The target is the small subunit of nitrite reductase (NADH) from Mycobacteriaceae.

Target sequence: MTLLNDVKTWTTACRYDFLIPNRGVGVLLPDGAQAALFRLDDGTVHAVGNIDPFSGAAVMSRGIVGDRGGRATVQSPIKKQAFALDDGTCLDDPDHSLPVYETRITPDGEVQLAS

Starting nanobody, numbered sequentially along the chain: QVQLQESGGGLVQAGGSLRLSCAASGRDYVPFTMGWFRQAPGKEREFVTAIRAFPEITNYADSVKGRFTISRDNAKNTAYLQMNSLKPEDTAVYYCAGSTSTSSASGINFDYWGQGTQVTVSS

Modelled complex:
Amino acid sequence: MTLLNDVKTWTTACRYDFLIPNRGVGVLLPDGAQAALFRLDDGTVHAVGNIDPFSGAAVMSRGIVGDRGGRATVQSPIKKQAFALDDGTCLDDPDHSLPVYETRITPDGEVQLAS
Amino acid sequence: QVQLQESGGGLVQAGGSLRLSCAASGRDYVPFTMGWFRQAPGKEREFVTAIRAFPEITNYADSVKGRFTISRDNAKNTAYLQMNSLKPEDTAVYYCAGSTSTSSASGINFDYWGQGTQVTVSS
Repeated sequence: MTLLNDVKTWTTACRYDFLIPNRGVGVLLPDGAQAALFRLDDGTVHAVGNIDPFSGAAVMSRGIVGDRGGRATVQSPIKKQAFALDDGTCLDDPDHSLPVYETRITPDGEVQLAS
Repeated sequence: QVQLQESGGGLVQAGGSLRLSCAASGRDYVPFTMGWFRQAPGKEREFVTAIRAFPEITNYADSVKGRFTISRDNAKNTAYLQMNSLKPEDTAVYYCAGSTSTSSASGINFDYWGQGTQVTVSS
């Protein structure tokens, strides 16, 4: 029997046009996990975990978007650690990371996240 | 899974026009980026043009600027390449390409490719 751990559930978060560049939105996923969804200035979309692992608070959607070494980041609004949006790695402490969620956009402009 | 199918290729005289279509199928979302590449006999495949869905941004190789126009219809999941003022050096197999990654700014990492359609421009 083949394990289906790469089977994806797609959750609609919001319309693409609702997203304000460099501001995050919180998204509740079906399994209870919370995601933080960002649209960047270049139009790309990224989704990471909303829980800041250093504070335990669901605050990453309120983080400060930045750039470090050409990588887009989000910085915790409480503890200031920066996480790369592409892979979730904490650039200030390699022992921590955020989960990363795949995104896509429907024909009528809805942003969806995979979990 | 995304499947891409090109159409509209053919034989045309220099100075003429052709319109290529690329229909994307097999899914309920649009490719974030769609584009066209071409390959002439004995040459490496080269970038022609790309269009990103959100926001809609187009990019063109210098060799086709002003002559080729890319567009897309997200409701039909189809990209179009209008080729005007064709030259013999435009002769190539034209490949449609697509990417579903919404996190890549460049749009150069194309994951899906069509089988190609021949365009032949006679002098």

Every structure and change in binding described here is a computational prediction rather than a laboratory observation.

The first mutant makes two substitutions in the nanobody, Y29W and F54Y, and is predicted to bind about as well as the starting design. In CDR1, Trp29 rests against the target's Arg104 just as tyrosine does. In CDR2, Tyr54 keeps the backbone hydrogen bond to target Tyr16 and the packing against Tyr16 and Ile105, losing only the contact with Gly109. These aromatic rings seem to do much the same job, and the starting design remains the template, the best design so far and the basis for the next mutant.

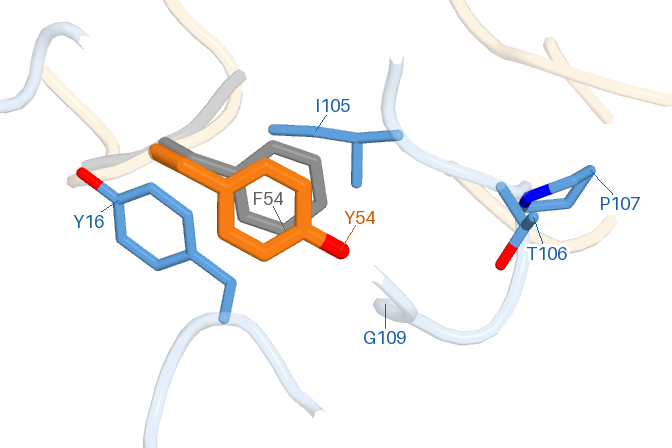
F54Y beside target Tyr16, Ile105 and Gly109, with the old side chain in gray, the new one in orange and target residues in blue. These views use one predicted model apiece and draw its polar contacts as dashes; the description keeps to bonds found in a majority of the models.

V30I with F32Y, both in CDR1, is computed to be favorable. Ile30 keeps valine's backbone hydrogen bond with target Ile105 and its contact with Pro107, and the slightly larger side chain now packs against Ile105 too. Tyr32 still touches Ile105, while its hydroxyl forms a hydrogen bond to the backbone of target Gly43. Either addition could account for the gain. Both substitutions pass into the new template.

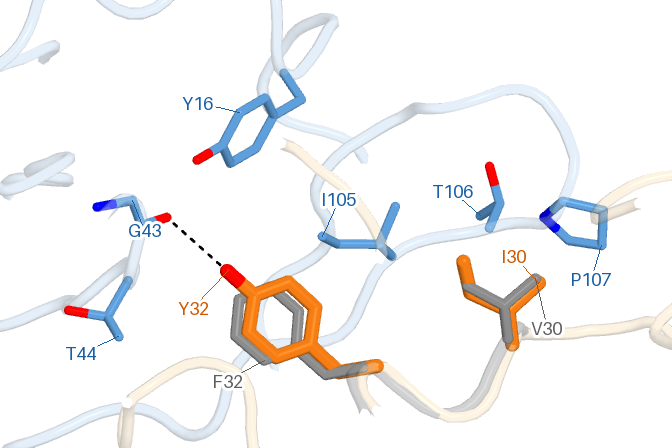
V30I and F32Y with target Gly43, Ile105 and Pro107.

The R52A mutant is predicted to bind far more weakly. In the template, Arg52 reaches out from CDR2 to hydrogen-bond with the backbone of Asp42, in a target loop. Alanine has neither the length nor the donor groups for this, and the mutant cannot be placed reliably on the target. The arginine probably serves as an anchor, and it stays.

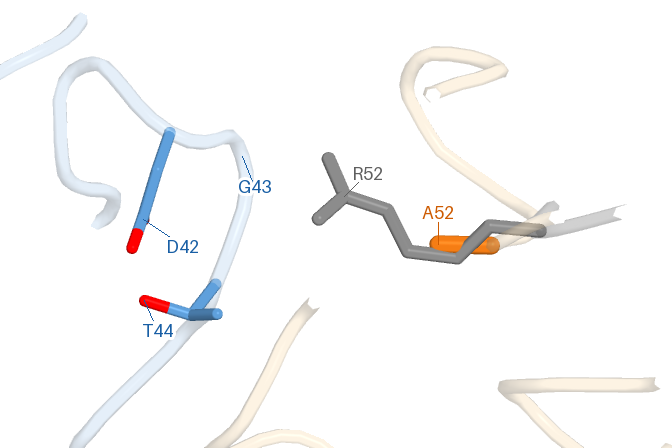
R52A next to target Asp42, Gly43 and Thr44.

With T102M in CDR3, the nanobody is predicted to bind more tightly. Threonine packs against the target's Val45, Arg104 and Ile105, and its hydroxyl hydrogen-bonds with target Thr103. Methionine gives up the hydroxyl but preserves the backbone pairing with Val45, bonds to Thr103 through its own backbone, and extends the packing to target Tyr16, Thr103 and Val111. Its long, flexible side chain appears to fill a largely hydrophobic patch that threonine only partly covers. Elsewhere, the binder's Ile30 picks up target Thr106, while Tyr32 loses its contact with target Ile105. Met102 joins the template.

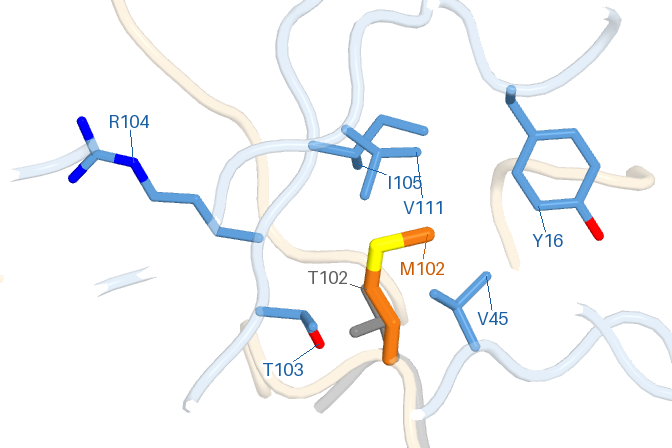
T102M among target Tyr16, Val45, Thr103, Arg104, Ile105 and Val111.

Pairing P55V with I57R in CDR2 is computed to be strongly unfavorable. Pro55 lies against target Tyr16 in the template, whereas Ile57 has no consistent partner. The mutant yields no trustworthy binding geometry, so its contacts cannot show whether the trouble comes from removing the proline ring or adding a long, charged arginine. The template is unchanged.

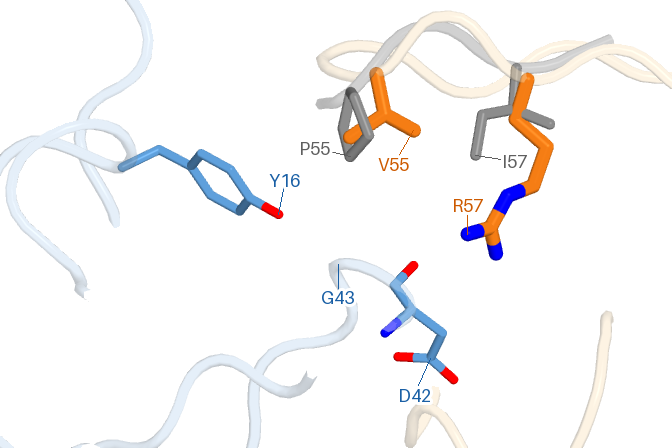
P55V and I57R, overlaid on the template's pose, near target Tyr16, Asp42 and Gly43.

Next, Y32G with F54Y is predicted to bind much more weakly, and the pair is dropped. Glycine removes the ring and hydroxyl that reach target Gly43, and no convincing complex forms in the prediction. Position 54 normally covers target Tyr16, Ile105 and Gly109, but tyrosine is tolerated there in the first mutant. Suspicion therefore falls mainly on Gly32, which may leave a gap and loosen CDR1.

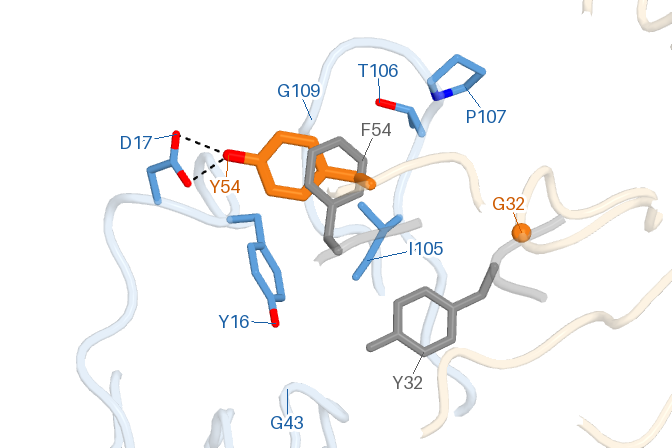
Y32G and F54Y with target Tyr16, Gly43, Ile105 and Gly109.

In CDR3, M102L plus S103Y is computed to be highly unfavorable. The template's Met102 spreads across the patch around target Val45 and Ile105, and its neighbor Ser103 sits against target His46. Branched leucine may fit less well than methionine, or tyrosine may be too large for serine's place. Without a dependable structure for the mutant, both explanations remain open, and neither substitution is kept.

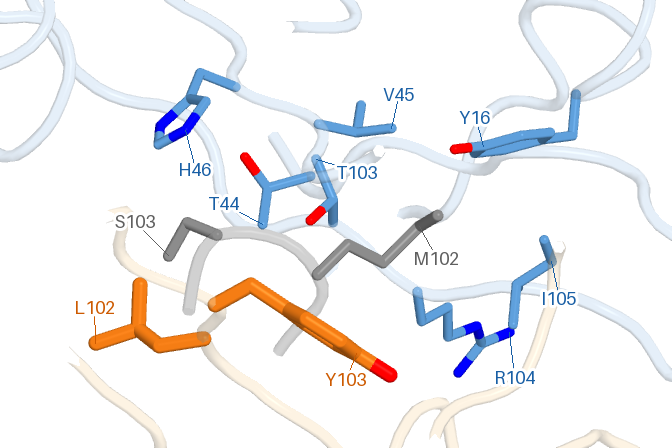
M102L and S103Y, superimposed on the template's pose, with target Val45, His46 and Ile105.

Y29P alone gives a nanobody predicted to bind far more weakly. Tyr29 packs against target Arg104, a natural pairing because aromatic faces interact well with arginine's flat, positively charged end. Proline offers no such face and also restricts the backbone right beside Ile30, which hydrogen-bonds to target Ile105. Either effect could explain why the mutant has no well-defined position on the target. Tyr29 is retained.

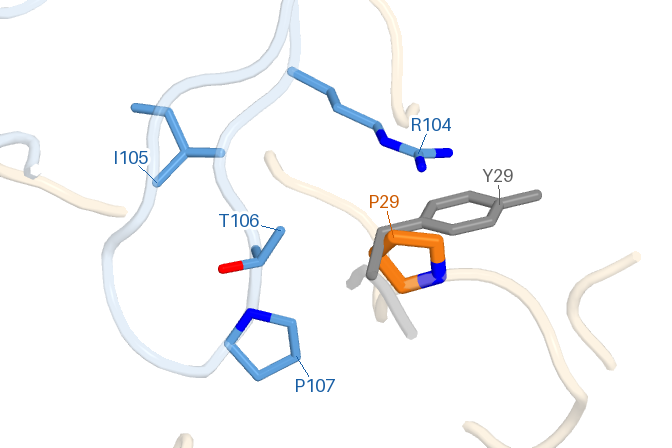
Y29P alongside the target stretch from Arg104 to Pro107.

The combination of D28E and Y29I is also computed to be very unfavorable, so it is set aside. Asp28 only grazes target Thr106 and Pro107, and glutamate preserves its charge. The mutant's placement is uncertain, but losing the ring against target Arg104 looks the likelier cause. If so, hydrophobic bulk alone is not enough at position 29.

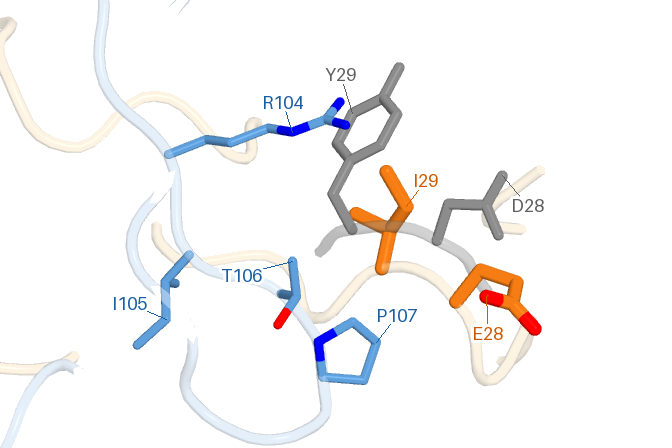
D28E and Y29I near target Arg104, Thr106 and Pro107.

A mutant carrying P55S in CDR2 and T100E in CDR3 is predicted to bind much more weakly. Serine puts a small polar group where proline meets target Tyr16, and glutamate brings a charge to a position that just brushes target Thr103 and Arg104. One might expect a salt bridge with that arginine, but no credible bound arrangement emerges to support one. The two effects cannot be separated, and the template stands.

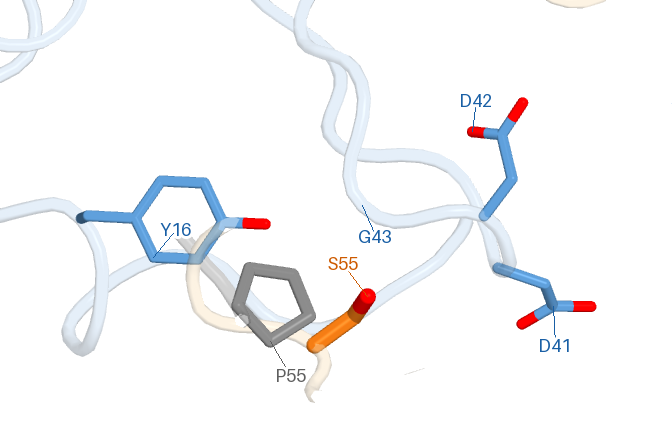
P55S with target Tyr16, Asp41, Asp42 and Gly43.

Y29N together with S103Y is computed to be strongly unfavorable. This removes the aromatic contact with target Arg104 and enlarges the small residue beside target His46, leaving the binding mode unresolved. Both positions are altered in earlier mutants with weaker predicted binding, so either could be responsible. Neither change is carried forward.

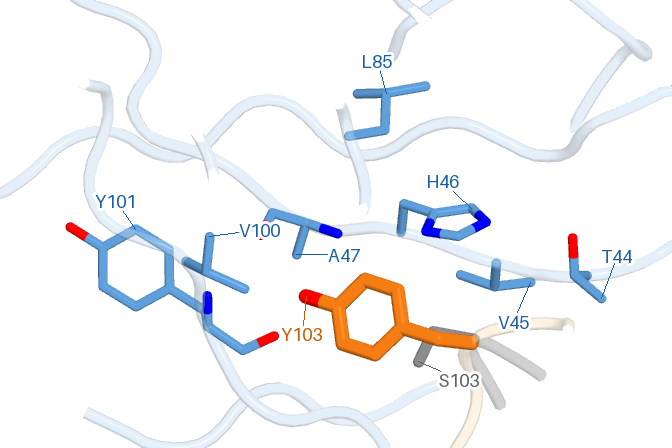
S103Y, laid onto the template's pose, near target Thr44, Val45 and His46.

The single substitution F54Q is predicted to weaken binding sharply. Phenylalanine lies across target Tyr16, Ile105 and Gly109, while its backbone hydrogen-bonds to Tyr16. Glutamine could in principle make the same backbone bond, yet the mutant finds no reliable fit. Since tyrosine is accepted here in the first mutant, the broad aromatic surface is probably what counts. The template keeps Phe54.

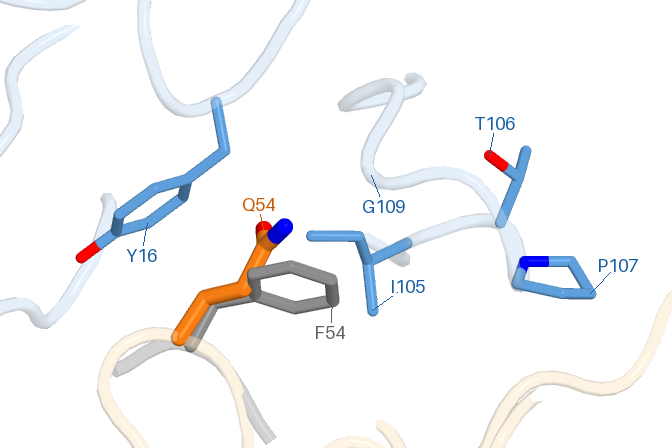
F54Q, overlaid on the template's pose, with target Tyr16, Ile105 and Gly109.

Back in CDR1, the D28N and Y29L mutant is predicted to bind far more weakly and is discarded. Asparagine removes a charge at the fringe of the interface, near target Thr106 and Pro107, and leucine replaces the ring on target Arg104. The new contacts are too uncertain to read, but the result fits the idea that an aliphatic side chain is a poor stand-in for Tyr29.

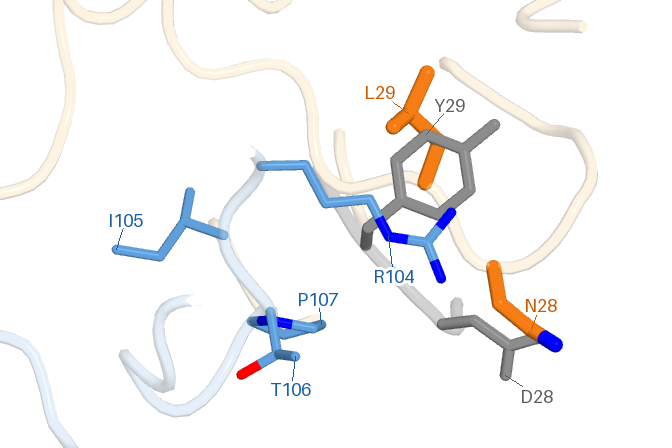
D28N and Y29L, placed on the template's pose, beside target Arg104, Thr106 and Pro107.

R27L with Y29Q is computed to be markedly unfavorable as well. Arg27 makes only glancing contact with target Pro107, whereas Tyr29 has a steady partner in target Arg104. The mutant does not settle into a clear complex and is not kept. Leu27 may contribute, but every mutant without an aromatic residue at position 29 shows a large predicted loss.

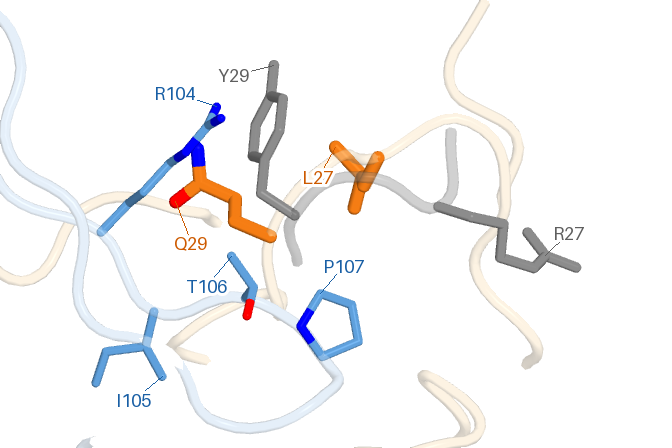
R27L and Y29Q with target Arg104 through Pro107.

Introducing S101T and S103W into CDR3 gives much weaker predicted binding. The binder's Ser101 hardly meets target Thr103, and threonine adds just a methyl group. Replacing the binder's Ser103 with tryptophan is a far bigger change, right against target His46. Crowding there is plausible, though no firm structure confirms it. Both serines stay.

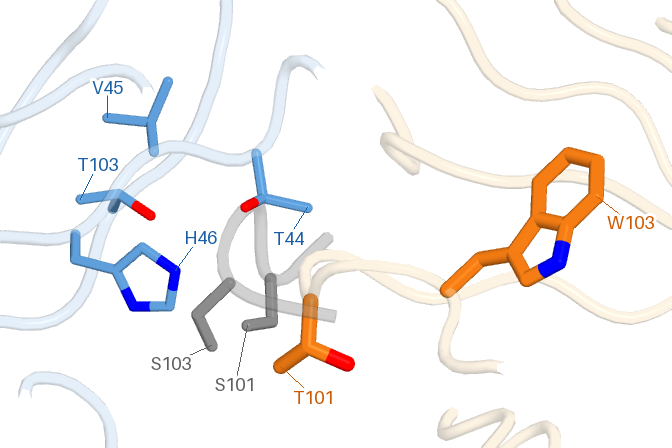
S101T and S103W, superimposed on the template's pose, near target His46 and Thr103.

The neighboring substitutions S103K and S104L are computed to be very unfavorable. In the template, Ser103 touches target His46 and Ser104 skims target Thr44. With both enlarged, the nanobody's position on the target becomes doubtful, and the pair is rejected. Tyrosine, tryptophan and lysine at binder position 103 all accompany large predicted losses, which suggests limited room, although none is tested alone.

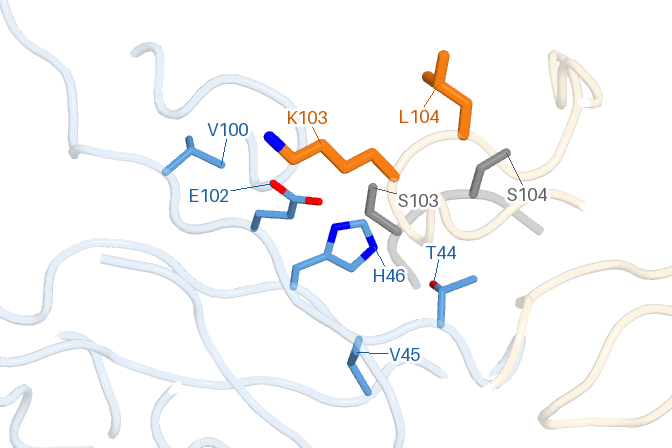
S103K and S104L beside target Thr44, Val45 and His46.

Combining Y32F with P55V gives a mutant predicted to bind more tightly. Phe32 gives up the hydrogen bond to target Gly43 and instead packs against Tyr16, Gly43 and Ile105, while Val55 takes over proline's contact with target Tyr16. The surroundings adjust too: the binder's Arg52 now packs against target Gly43, and its Ile57 against target Asp42. The backbone hydrogen bonds from Phe54 to target Tyr16 and from Met102 to target Thr103 disappear.

Better packing seems to outweigh the lost hydrogen bonds, though neither substitution can take sole credit. Valine's acceptance here also points toward I57R as the problem in the earlier P55V mutant, with the caveat that position 32 differs. This mutant becomes the template.

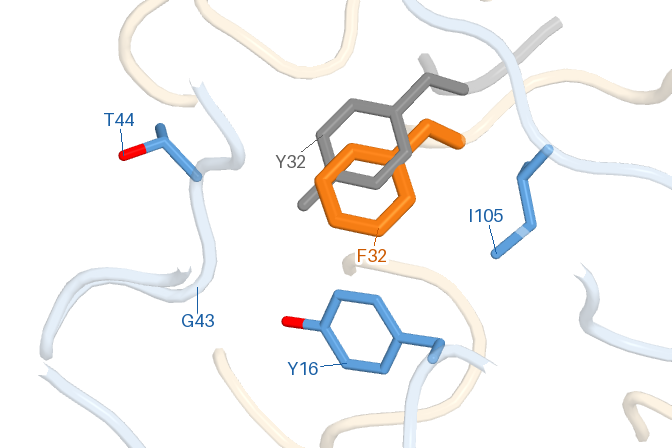
Y32F among target Tyr16, Gly43, Thr44 and Ile105.

On this template, M102F is computed to be strongly unfavorable. Phenylalanine still touches target Val45, Thr103 and Arg104 and adds Thr44, but it loses Tyr16, Ile105 and Val111, along with the backbone pairing with Val45. The binder's Arg52 also loses its packing against target Gly43. A rigid ring apparently cannot follow methionine's path into the hydrophobic patch, so Met102 remains.

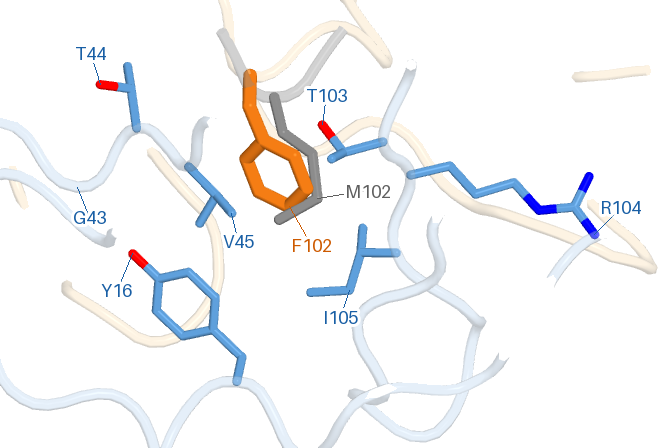
M102F with target Tyr16, Thr44, Val45, Thr103, Arg104 and Ile105.

I30V with I57A leaves predicted binding essentially unchanged. Val30 holds on to the backbone hydrogen bond with target Ile105 and the contact with Pro107, but no longer packs against Ile105 or Thr106. Ala57 scarcely reaches target Asp42. In possible compensation, the binder's Val55 gains a contact with target Gly43, and its Asn77 hydrogen-bonds to the backbone of target Pro107. With no clear advantage, the template keeps both isoleucines.

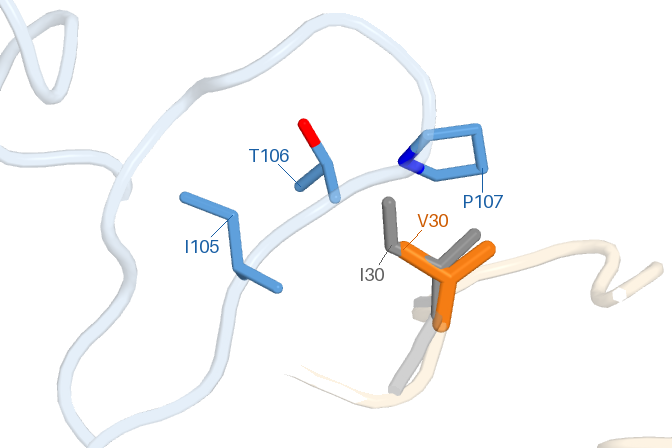
I30V next to target Ile105, Thr106 and Pro107.

The best design overall is therefore the template that emerges from the Y32F and P55V mutant. Because position 32 returns to phenylalanine, it differs from the start only by V30I, P55V and T102M. It is predicted to bind far more tightly than the starting nanobody, and its interface is modelled with confidence.

Final sequence: QVQLQESGGGLVQAGGSLRLSCAASGRDYIPFTMGWFRQAPGKEREFVTAIRAFVEITNYADSVKGRFTISRDNAKNTAYLQMNSLKPEDTAVYYCAGSTSMSSASGINFDYWGQGTQVTVSS

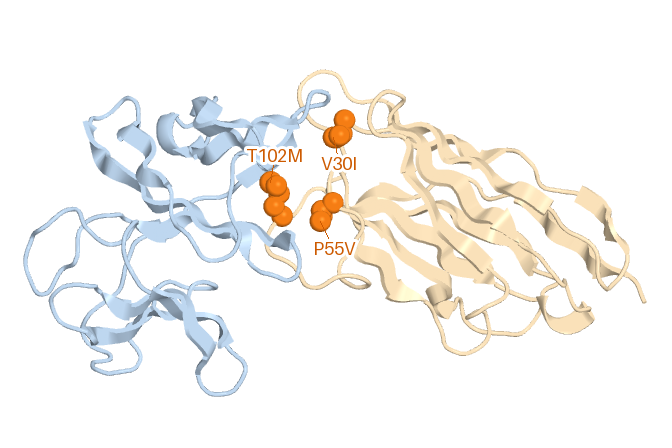
The whole final complex, with the target in pale blue, the binder in pale orange and the side chains that differ from the start as orange spheres.

The predictions favor a binder that covers the target's hydrophobic surface around Tyr16, Val45, Ile105 and Val111 with closely fitting side chains. Methionine at binder position 102 is the clearest case, reaching further than threonine and fitting where phenylalanine seemingly cannot. Aromatic residues at positions 32 and 54 suit the same surface, with Phe32, Phe54 and Val55 the best combination tried.

Around that core, the favored designs keep an aromatic ring at position 29 against target Arg104, an arginine at position 52 bonded to the backbone of target Asp42, and backbone pairing from positions 30 and 102 to target Ile105 and Val45, respectively. Either valine or isoleucine serves at position 30, and position 57 appears to tolerate alanine.

The changes to avoid, according to the predictions, are removing the rings at positions 29 and 54, shortening Arg52 to alanine, and putting phenylalanine at position 102. On the less direct evidence of paired substitutions, it also looks safer to keep the binder's Ser103 small, retain a ring at position 32, and avoid arginine at position 57 or serine at 55 combined with glutamate at 100.